Changes to an antibody Fv against a clostridial DUF370 protein

The target was a DUF370 domain-containing protein from Clostridia: MYVHLGGNVVVPDDEIIAVFNIDVKSSKDTSEFLRIAEEEGFIVKISDDNIKSFVITERNKKSIIYISPISSYTIIKRALKYSE

The starting Fv, numbered sequentially along each chain, was: VH: EVQLVESGGGLVQPGGSLRLSCAASGFNVKYNEIHWVRQAPGKGLEWVAYINLLVDSIYYADSVKGRFTISADTSKNTAYLQMNSLRAEDTAVYYCARAQLPPEPGKRYLAYWGQGTLVTVSS VL: DIQMTQSPSSLSASVGDRVTITCRASQSISSYLAWYQQKPGKAPKLLIYSASSLQSGVPSRFSGSRSGTDFTLTISSLQPEDFATYYCQQYNSYPRTFGQGTKVEIK

In silico complex, binder last:
């Protein structure tokens, strides 16, 4: 039921909406989305460095975006393992 | 250990230009937000600008917009403040600082500061 | 722009005194308020973030509180090293803005 996102952070797999590789932030739409999320205070930065992914979660209409040192591939594999 | 070291301050005439550097260690400027804050002699603190390369965001205080340019060089792990058309009221100690997010969802506050570099604009 | 009105501008106190400094925001800033200490010739040092959260390494005699748009920094028992100038800063909106400062001096 829980997916490890790095550090001491775990989230329920059913709260994960999307997982993005850090390099996708170069897309104009992705950068604008993240900028707005930061201004609204929705960001949790798990690590200050070695950032590999962004994880969008939602619970009870509340969004939290995790900036994670774990690759998007690894996070997706962890989430799919639990859905089986 | 997080450290920031400012350099490039000095004496300059009105209308002149100066470039400040903020050399960072213990973190990557590529993934972090760097601010400049200034303090005129005997006065309070005034926020100047930030750069956030992670989300491609730059913002300036109205008092410096159009005259100052903030930038960064990730290969040198250094942020810069290019100051043009300098005025007497720009005389201040200039600090660079790294913004921090709290452990819960929230907004950035200035947790780590450099030692400052003095800019004097005088005839 | 959000204005931060800090009071008093200065105060004189003795070691052991309880010191209270206030900061009022011109509009709601939620709890996005930080307190800084600055000694002459030094950079500001973060004391409090999120209105009431103590920064790591800051002595527990420092505390922060919020009531609406009014924020308070309290030093429960003033120490010799606490004689400094204190600033509040809102970080709800850009531009970030500071209070004008409160100088705490030896009586």

All structures and outcomes here were computed, and none was tested experimentally.

The first candidate carried heavy-chain Y31W+P103D. Tyr31 lay against target Asp49 and Ile51, its backbone hydrogen-bonded to Lys45, while Pro103 grazed target Val44. The prediction flagged an affinity gain, and this became the parent. Trp31 kept the backbone bond and packed against target Ile22 and Ile51; Asp103 had no steady partner. Heavy-chain Tyr59 gained a hydrogen bond to target Glu39, though other bonds lapsed. The larger ring plausibly suited the isoleucines, but neither change was tested alone.

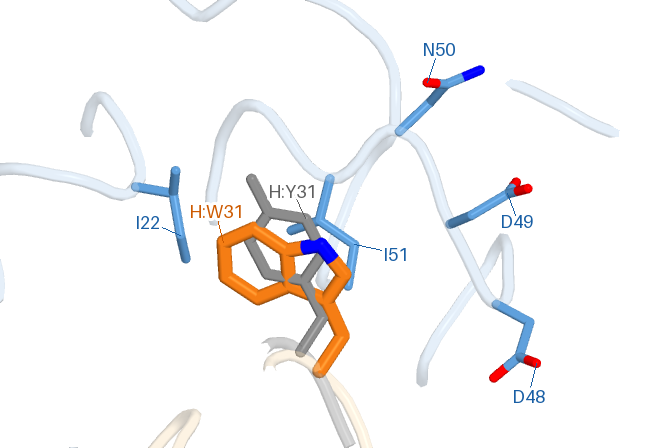
Heavy-chain Y31W near target Ile22 and Ile51, with the old side chain gray, the new orange and target residues blue. Only one of the repeated predictions is pictured each time, with dashes for its possible hydrogen bonds; the description keeps to bonds found in a majority of the models.

Next came heavy-chain K30E+G106S. Lys30 had no steady contact, and Gly106 shared a backbone hydrogen bond with target Gly41. The Fv was predicted to hold on more tightly, and both changes were kept. Ser106 preserved that bond and Glu30 remained free, so the contacts did not explain the gain.

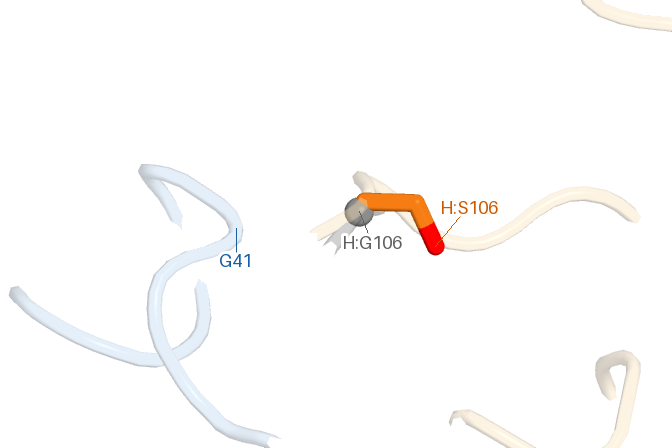
Heavy-chain G106S beside target Gly41.

Heavy-chain D56Y+P102W replaced an aspartate brushing target Ser31 and Arg35 and a proline skimming the target strand from Ile43 to Lys45. Predicted binding dropped sharply, and the parent stayed. No reliable binding mode emerged; perhaps one or both rings lacked room.

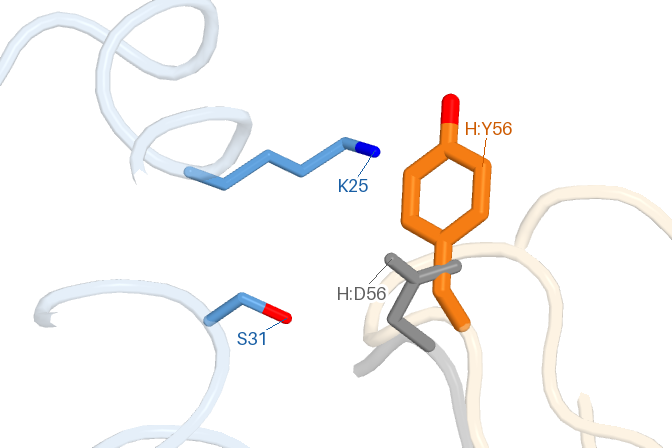
Heavy-chain D56Y, overlaid on the parent's pose, near target Lys25 and Ser31.

Heavy-chain Q100P+P102R changed the same proline, plus a glutamine without steady contacts. The modelled interaction was reinforced, making this the parent. Pro100 stayed clear, and Arg102 only grazed target Val44 and Lys45. Elsewhere, heavy-chain Tyr50 and Asn32 gained hydrogen bonds to target Glu38 and the Asp48 backbone, respectively. Heavy-chain Glu33 no longer sat beside the like-charged Glu38, although heavy-chain Arg108 lost its salt bridge there. The benefit was probably indirect, through a reshaped CDR-H3.

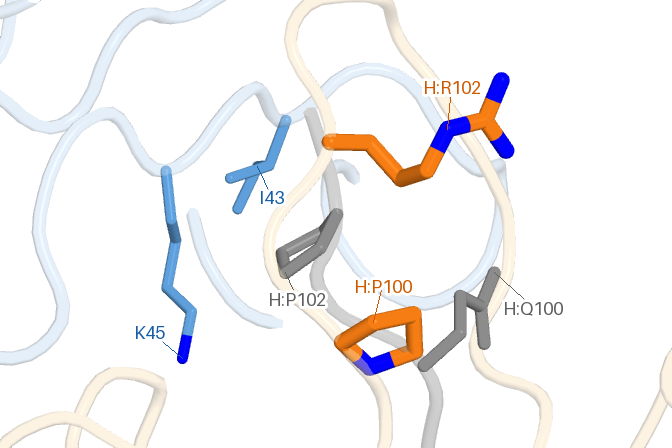
Heavy-chain Q100P+P102R near target Ile43 and Lys45.

In heavy-chain N32E+Y59R, the asparagine had hydrogen-bonded to target Lys45 and the Asp48 backbone, and the tyrosine to target Arg35 and Glu39. Recognition was predicted to deteriorate severely, and the pair was dropped. The complex was too uncertain to read, but glutamate cannot donate hydrogen bonds as asparagine does, and Asp48 may have repelled it.

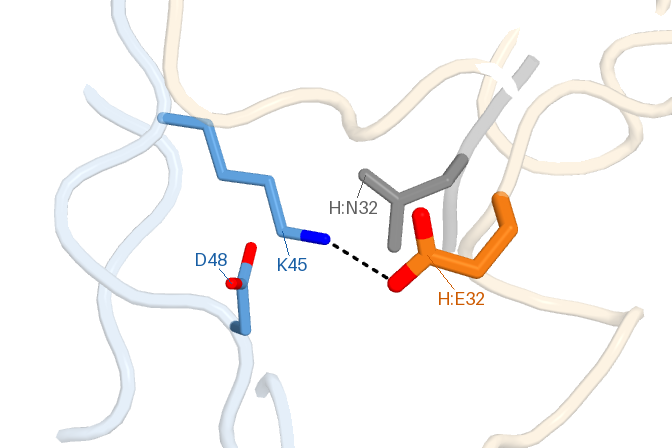
Heavy-chain N32E near target Lys45 and Asp48.

Heavy-chain D56E+R98L altered Asp56, now hydrogen-bonded to target Ser31, and Arg98, salt-bridged to target Asp48. The computed verdict was strongly affinity-reducing, so the parent stood. The Fv found no convincing placement. Leucine cannot form the salt bridge, a likely cost, though the longer acid may also have mattered.

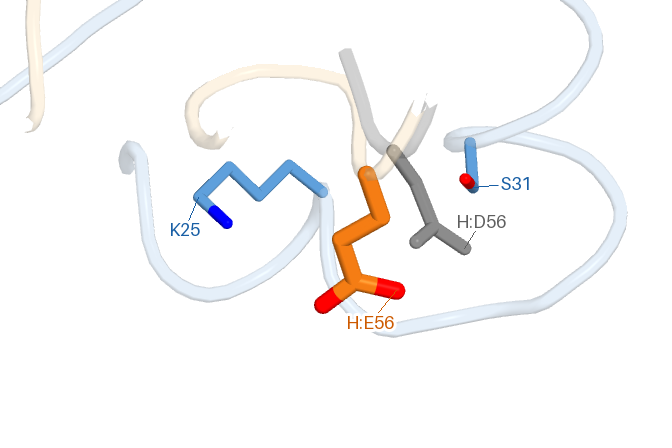
Heavy-chain D56E, overlaid on the parent's pose, near target Lys25 and Ser31.

Heavy-chain W31Y+R108H followed. Trp31 by now touched target Ile22, Lys25, Asp49 and Ile51, while Arg108 sat near the like-charged target Lys45. The prediction flagged little difference in affinity, and the parent was retained. Tyr31 gave up Ile22 and Lys25, whereas His108 hydrogen-bonded to target Glu38. Lost packing and relieved repulsion may have cancelled, or neither mattered much.

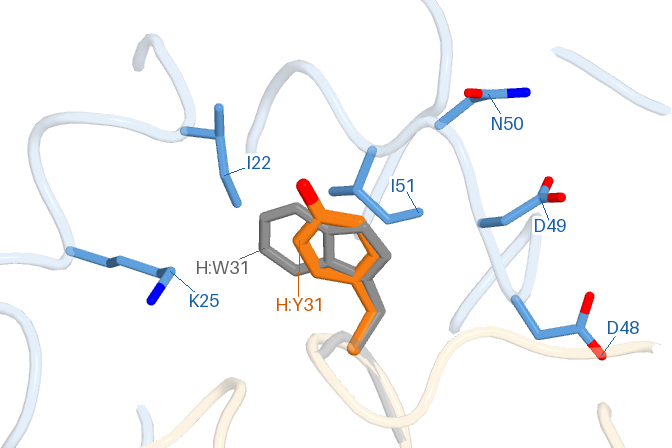
Heavy-chain W31Y near target Ile22, Lys25, Asp49 and Ile51.

Heavy-chain Y50G+P105D replaced the tyrosine bonded to target Glu38 and a proline nestled against target Phe42, Val44 and Ile64. The modelled grip was far looser, and neither change was kept. With no dependable pose, the cause was uncertain, but glycine removed a hydrogen-bond donor and aspartate would have put charge on a hydrophobic patch.

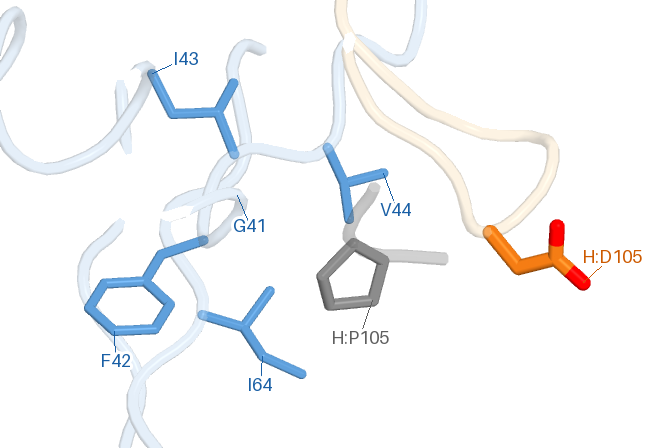
Heavy-chain P105D, overlaid on the parent's pose, near target Phe42, Val44 and Ile64.

Heavy-chain L54F+R108G changed a leucine resting on target Lys45 and Ile67, and the arginine near that lysine. Predicted binding fell, leaving the parent in place. Phe54 reached target Ile22 and Lys25 and kept Ile67, while Gly108 had no steady contact. Heavy-chain Trp31 lost Lys25, and heavy-chain Tyr50 its bond to target Glu38. The ring may have competed with Trp31, or glycine loosened CDR-H3.

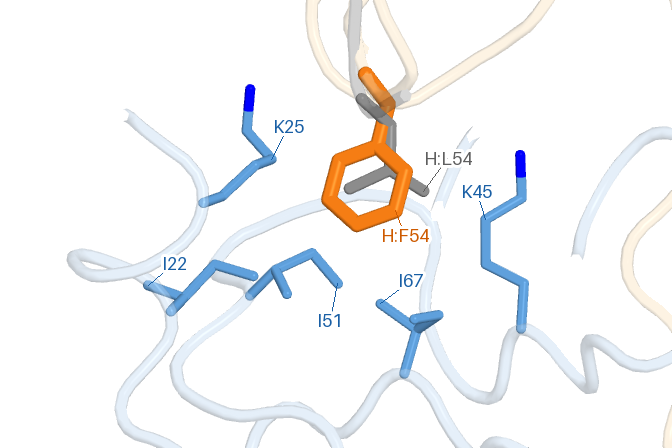
Heavy-chain L54F near target Ile22, Lys25, Lys45 and Ile67.

Heavy-chain E104W + light-chain N92H involved glancing contacts, the glutamate with target Ile43 and Val44, the asparagine with target Glu39. The computed interaction was badly undermined, and the candidate was discarded. No trustworthy pose remained, and such slight contacts did not explain why.

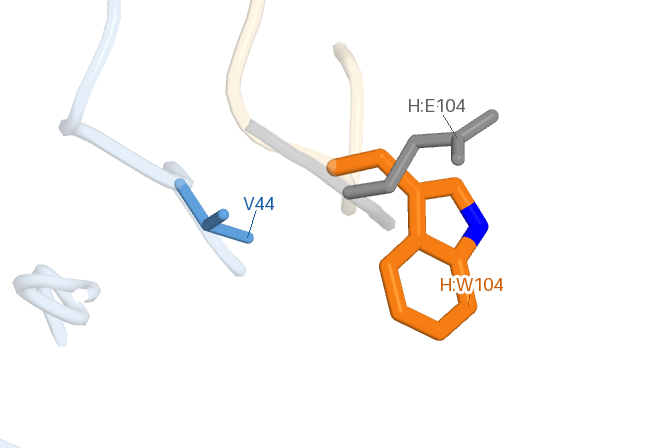
Heavy-chain E104W beside target Val44.

In heavy-chain F27P + light-chain Y94M, the phenylalanine had leaned on target Asp48 and the tyrosine had brushed target Glu38. Recognition was expected to worsen greatly, so the parent remained. The pose was unresolved; proline may have distorted CDR-H1, though the light-chain change could have contributed.

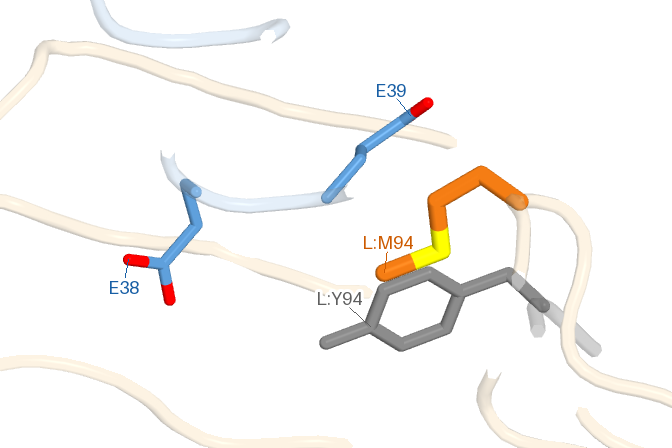
Light-chain Y94M near target Glu38 and Glu39.

Heavy-chain V55I+E104D enlarged a valine seated against the target helix at Leu34, Arg35 and Glu38, and shortened the glutamate skimming target Ile43 and Val44. The prediction marked the pair as strongly affinity-reducing, and it was dropped. No clear binding mode survived. The helix may have left no space for another carbon, or CDR-H3 may have needed glutamate's length.

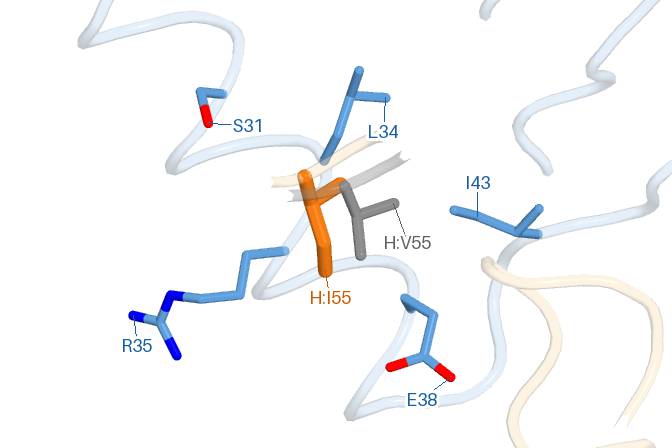
Heavy-chain V55I, overlaid on the parent's pose, near target Leu34, Arg35 and Glu38.

Heavy-chain K107R+R108H replaced a lysine that bonded to the target Glu39 backbone and lay against Glu40, plus the arginine near target Lys45. Predicted binding fell steeply, and the parent stayed. Arg107 only brushed the target, His108 had no steady partner, and heavy-chain Pro105 lost target Phe42 and Ile64. Histidine had been tolerated alongside W31Y, so suspicion fell on Arg107 or the combination.

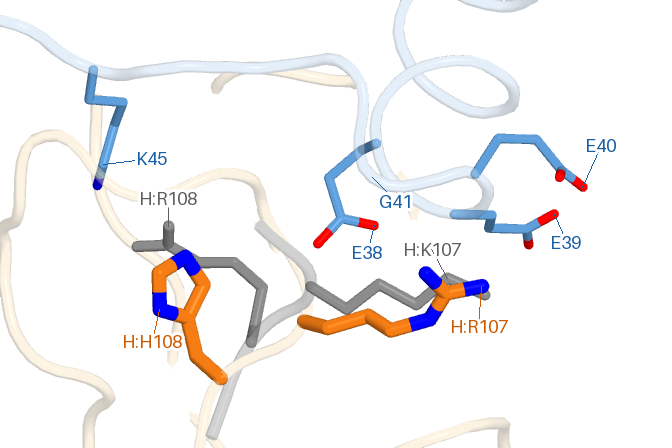
Heavy-chain K107R+R108H near target Glu38, Glu39, Glu40 and Lys45.

Heavy-chain F27N+N32W changed two partners of target Asp48, the asparagine also bonding to target Lys45. The modelled interaction was severely weakened, and the pair was rejected. Neither new residue made steady contact, and a restored salt bridge from heavy-chain Arg108 to target Glu38 did not compensate. As with N32E, losing the small amide was a plausible cause.

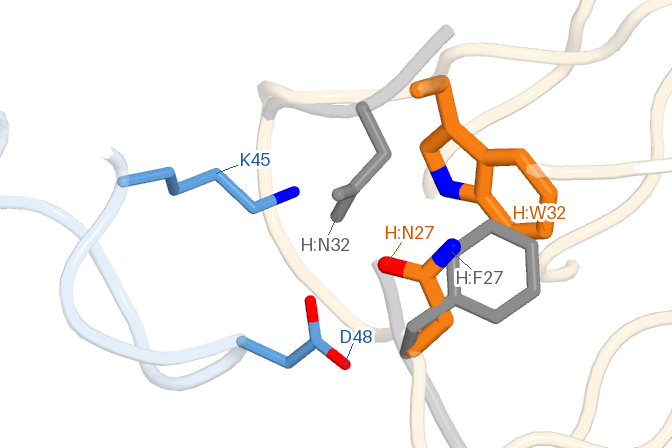
Heavy-chain F27N+N32W near target Lys45 and Asp48.

In heavy-chain Y50N+V55Y, both original residues had met target Glu38, the valine also touching Leu34 and Arg35. Recognition was predicted to deteriorate sharply, so the parent stood. The Fv could not be placed reliably. Asparagine may have fallen short of Glu38, or Tyr55 crowded the helix.

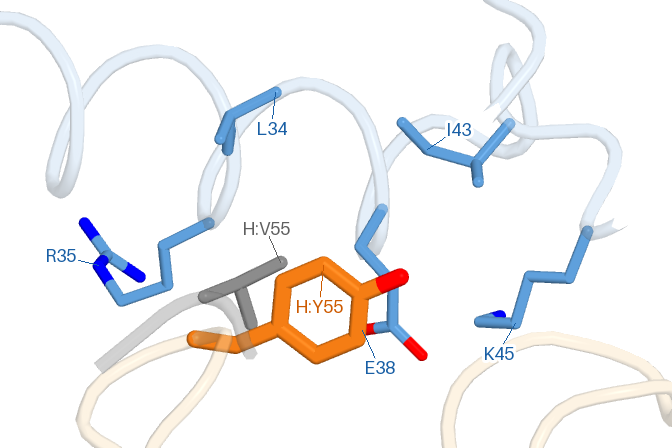
Heavy-chain V55Y near target Leu34, Arg35 and Glu38.

Heavy-chain Y50T+E104D again replaced the hydrogen-bond donor to target Glu38 and the glutamate grazing target Ile43 and Val44. It was computed to be strongly affinity-reducing and was not kept. No credible pose emerged. Every substitute for Tyr50 was shorter, suggesting that reach mattered, but E104D had also featured in an earlier loss.

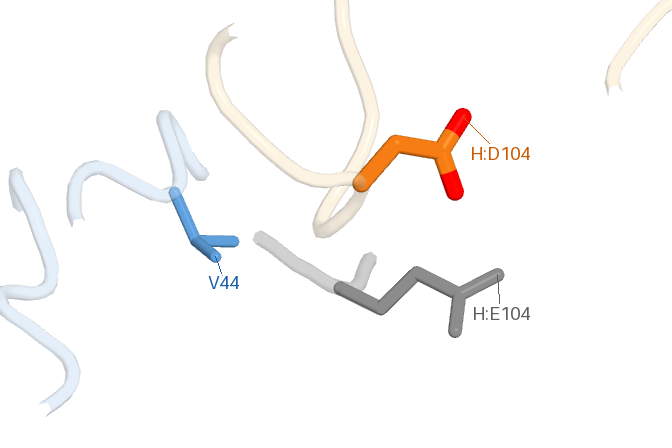
Heavy-chain E104D beside target Val44.

The best design was therefore the fourth candidate, carrying heavy-chain K30E+Y31W+Q100P+P102R+P103D+G106S. It was predicted to bind far better than the start, with moderate confidence in its interface.

Its sequence was: VH: EVQLVESGGGLVQPGGSLRLSCAASGFNVEWNEIHWVRQAPGKGLEWVAYINLLVDSIYYADSVKGRFTISADTSKNTAYLQMNSLRAEDTAVYYCARAPLRDEPSKRYLAYWGQGTLVTVSS VL: DIQMTQSPSSLSASVGDRVTITCRASQSISSYLAWYQQKPGKAPKLLIYSASSLQSGVPSRFSGSRSGTDFTLTISSLQPEDFATYYCQQYNSYPRTFGQGTKVEIK

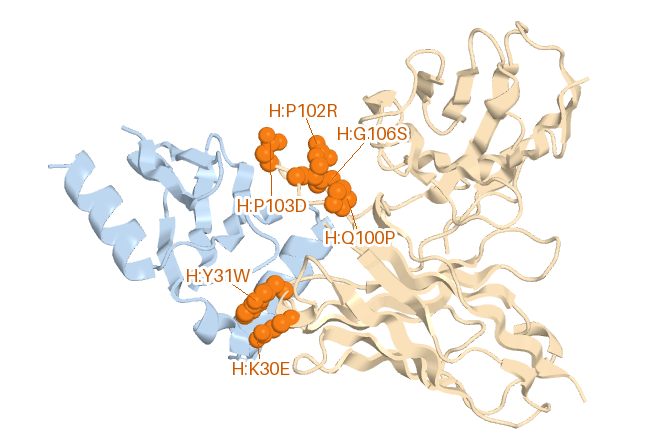
The final complex, with the target pale blue, the Fv pale orange and side chains differing from the start as orange spheres.

The predictions favored an interface carried by the heavy chain. Around target Lys45 and Asp48, they preferred an aromatic at heavy-chain position 31, the ring of Phe27, the small amide of Asn32 and the positive charge of Arg98. Along the target helix bearing Arg35, Glu38 and Glu39, they favored long hydrogen-bonding side chains at heavy-chain Tyr50 and Tyr59, with compact, hydrophobic Val55 and short, acidic Asp56. In CDR-H3, nonpolar Pro105 covered the hydrophobic patch, while the Ser106 backbone and Lys107 bonded to the target's main chain.

They disfavored extra bulk at heavy-chain positions 54 to 56, shortening Tyr50, charging position 105, and replacing Asn32, Arg98, Glu104 or Lys107. Apart from Trp31, the retained changes involved side chains with little or no target contact. Since all changes came in pairs, each single-position preference remained an inference.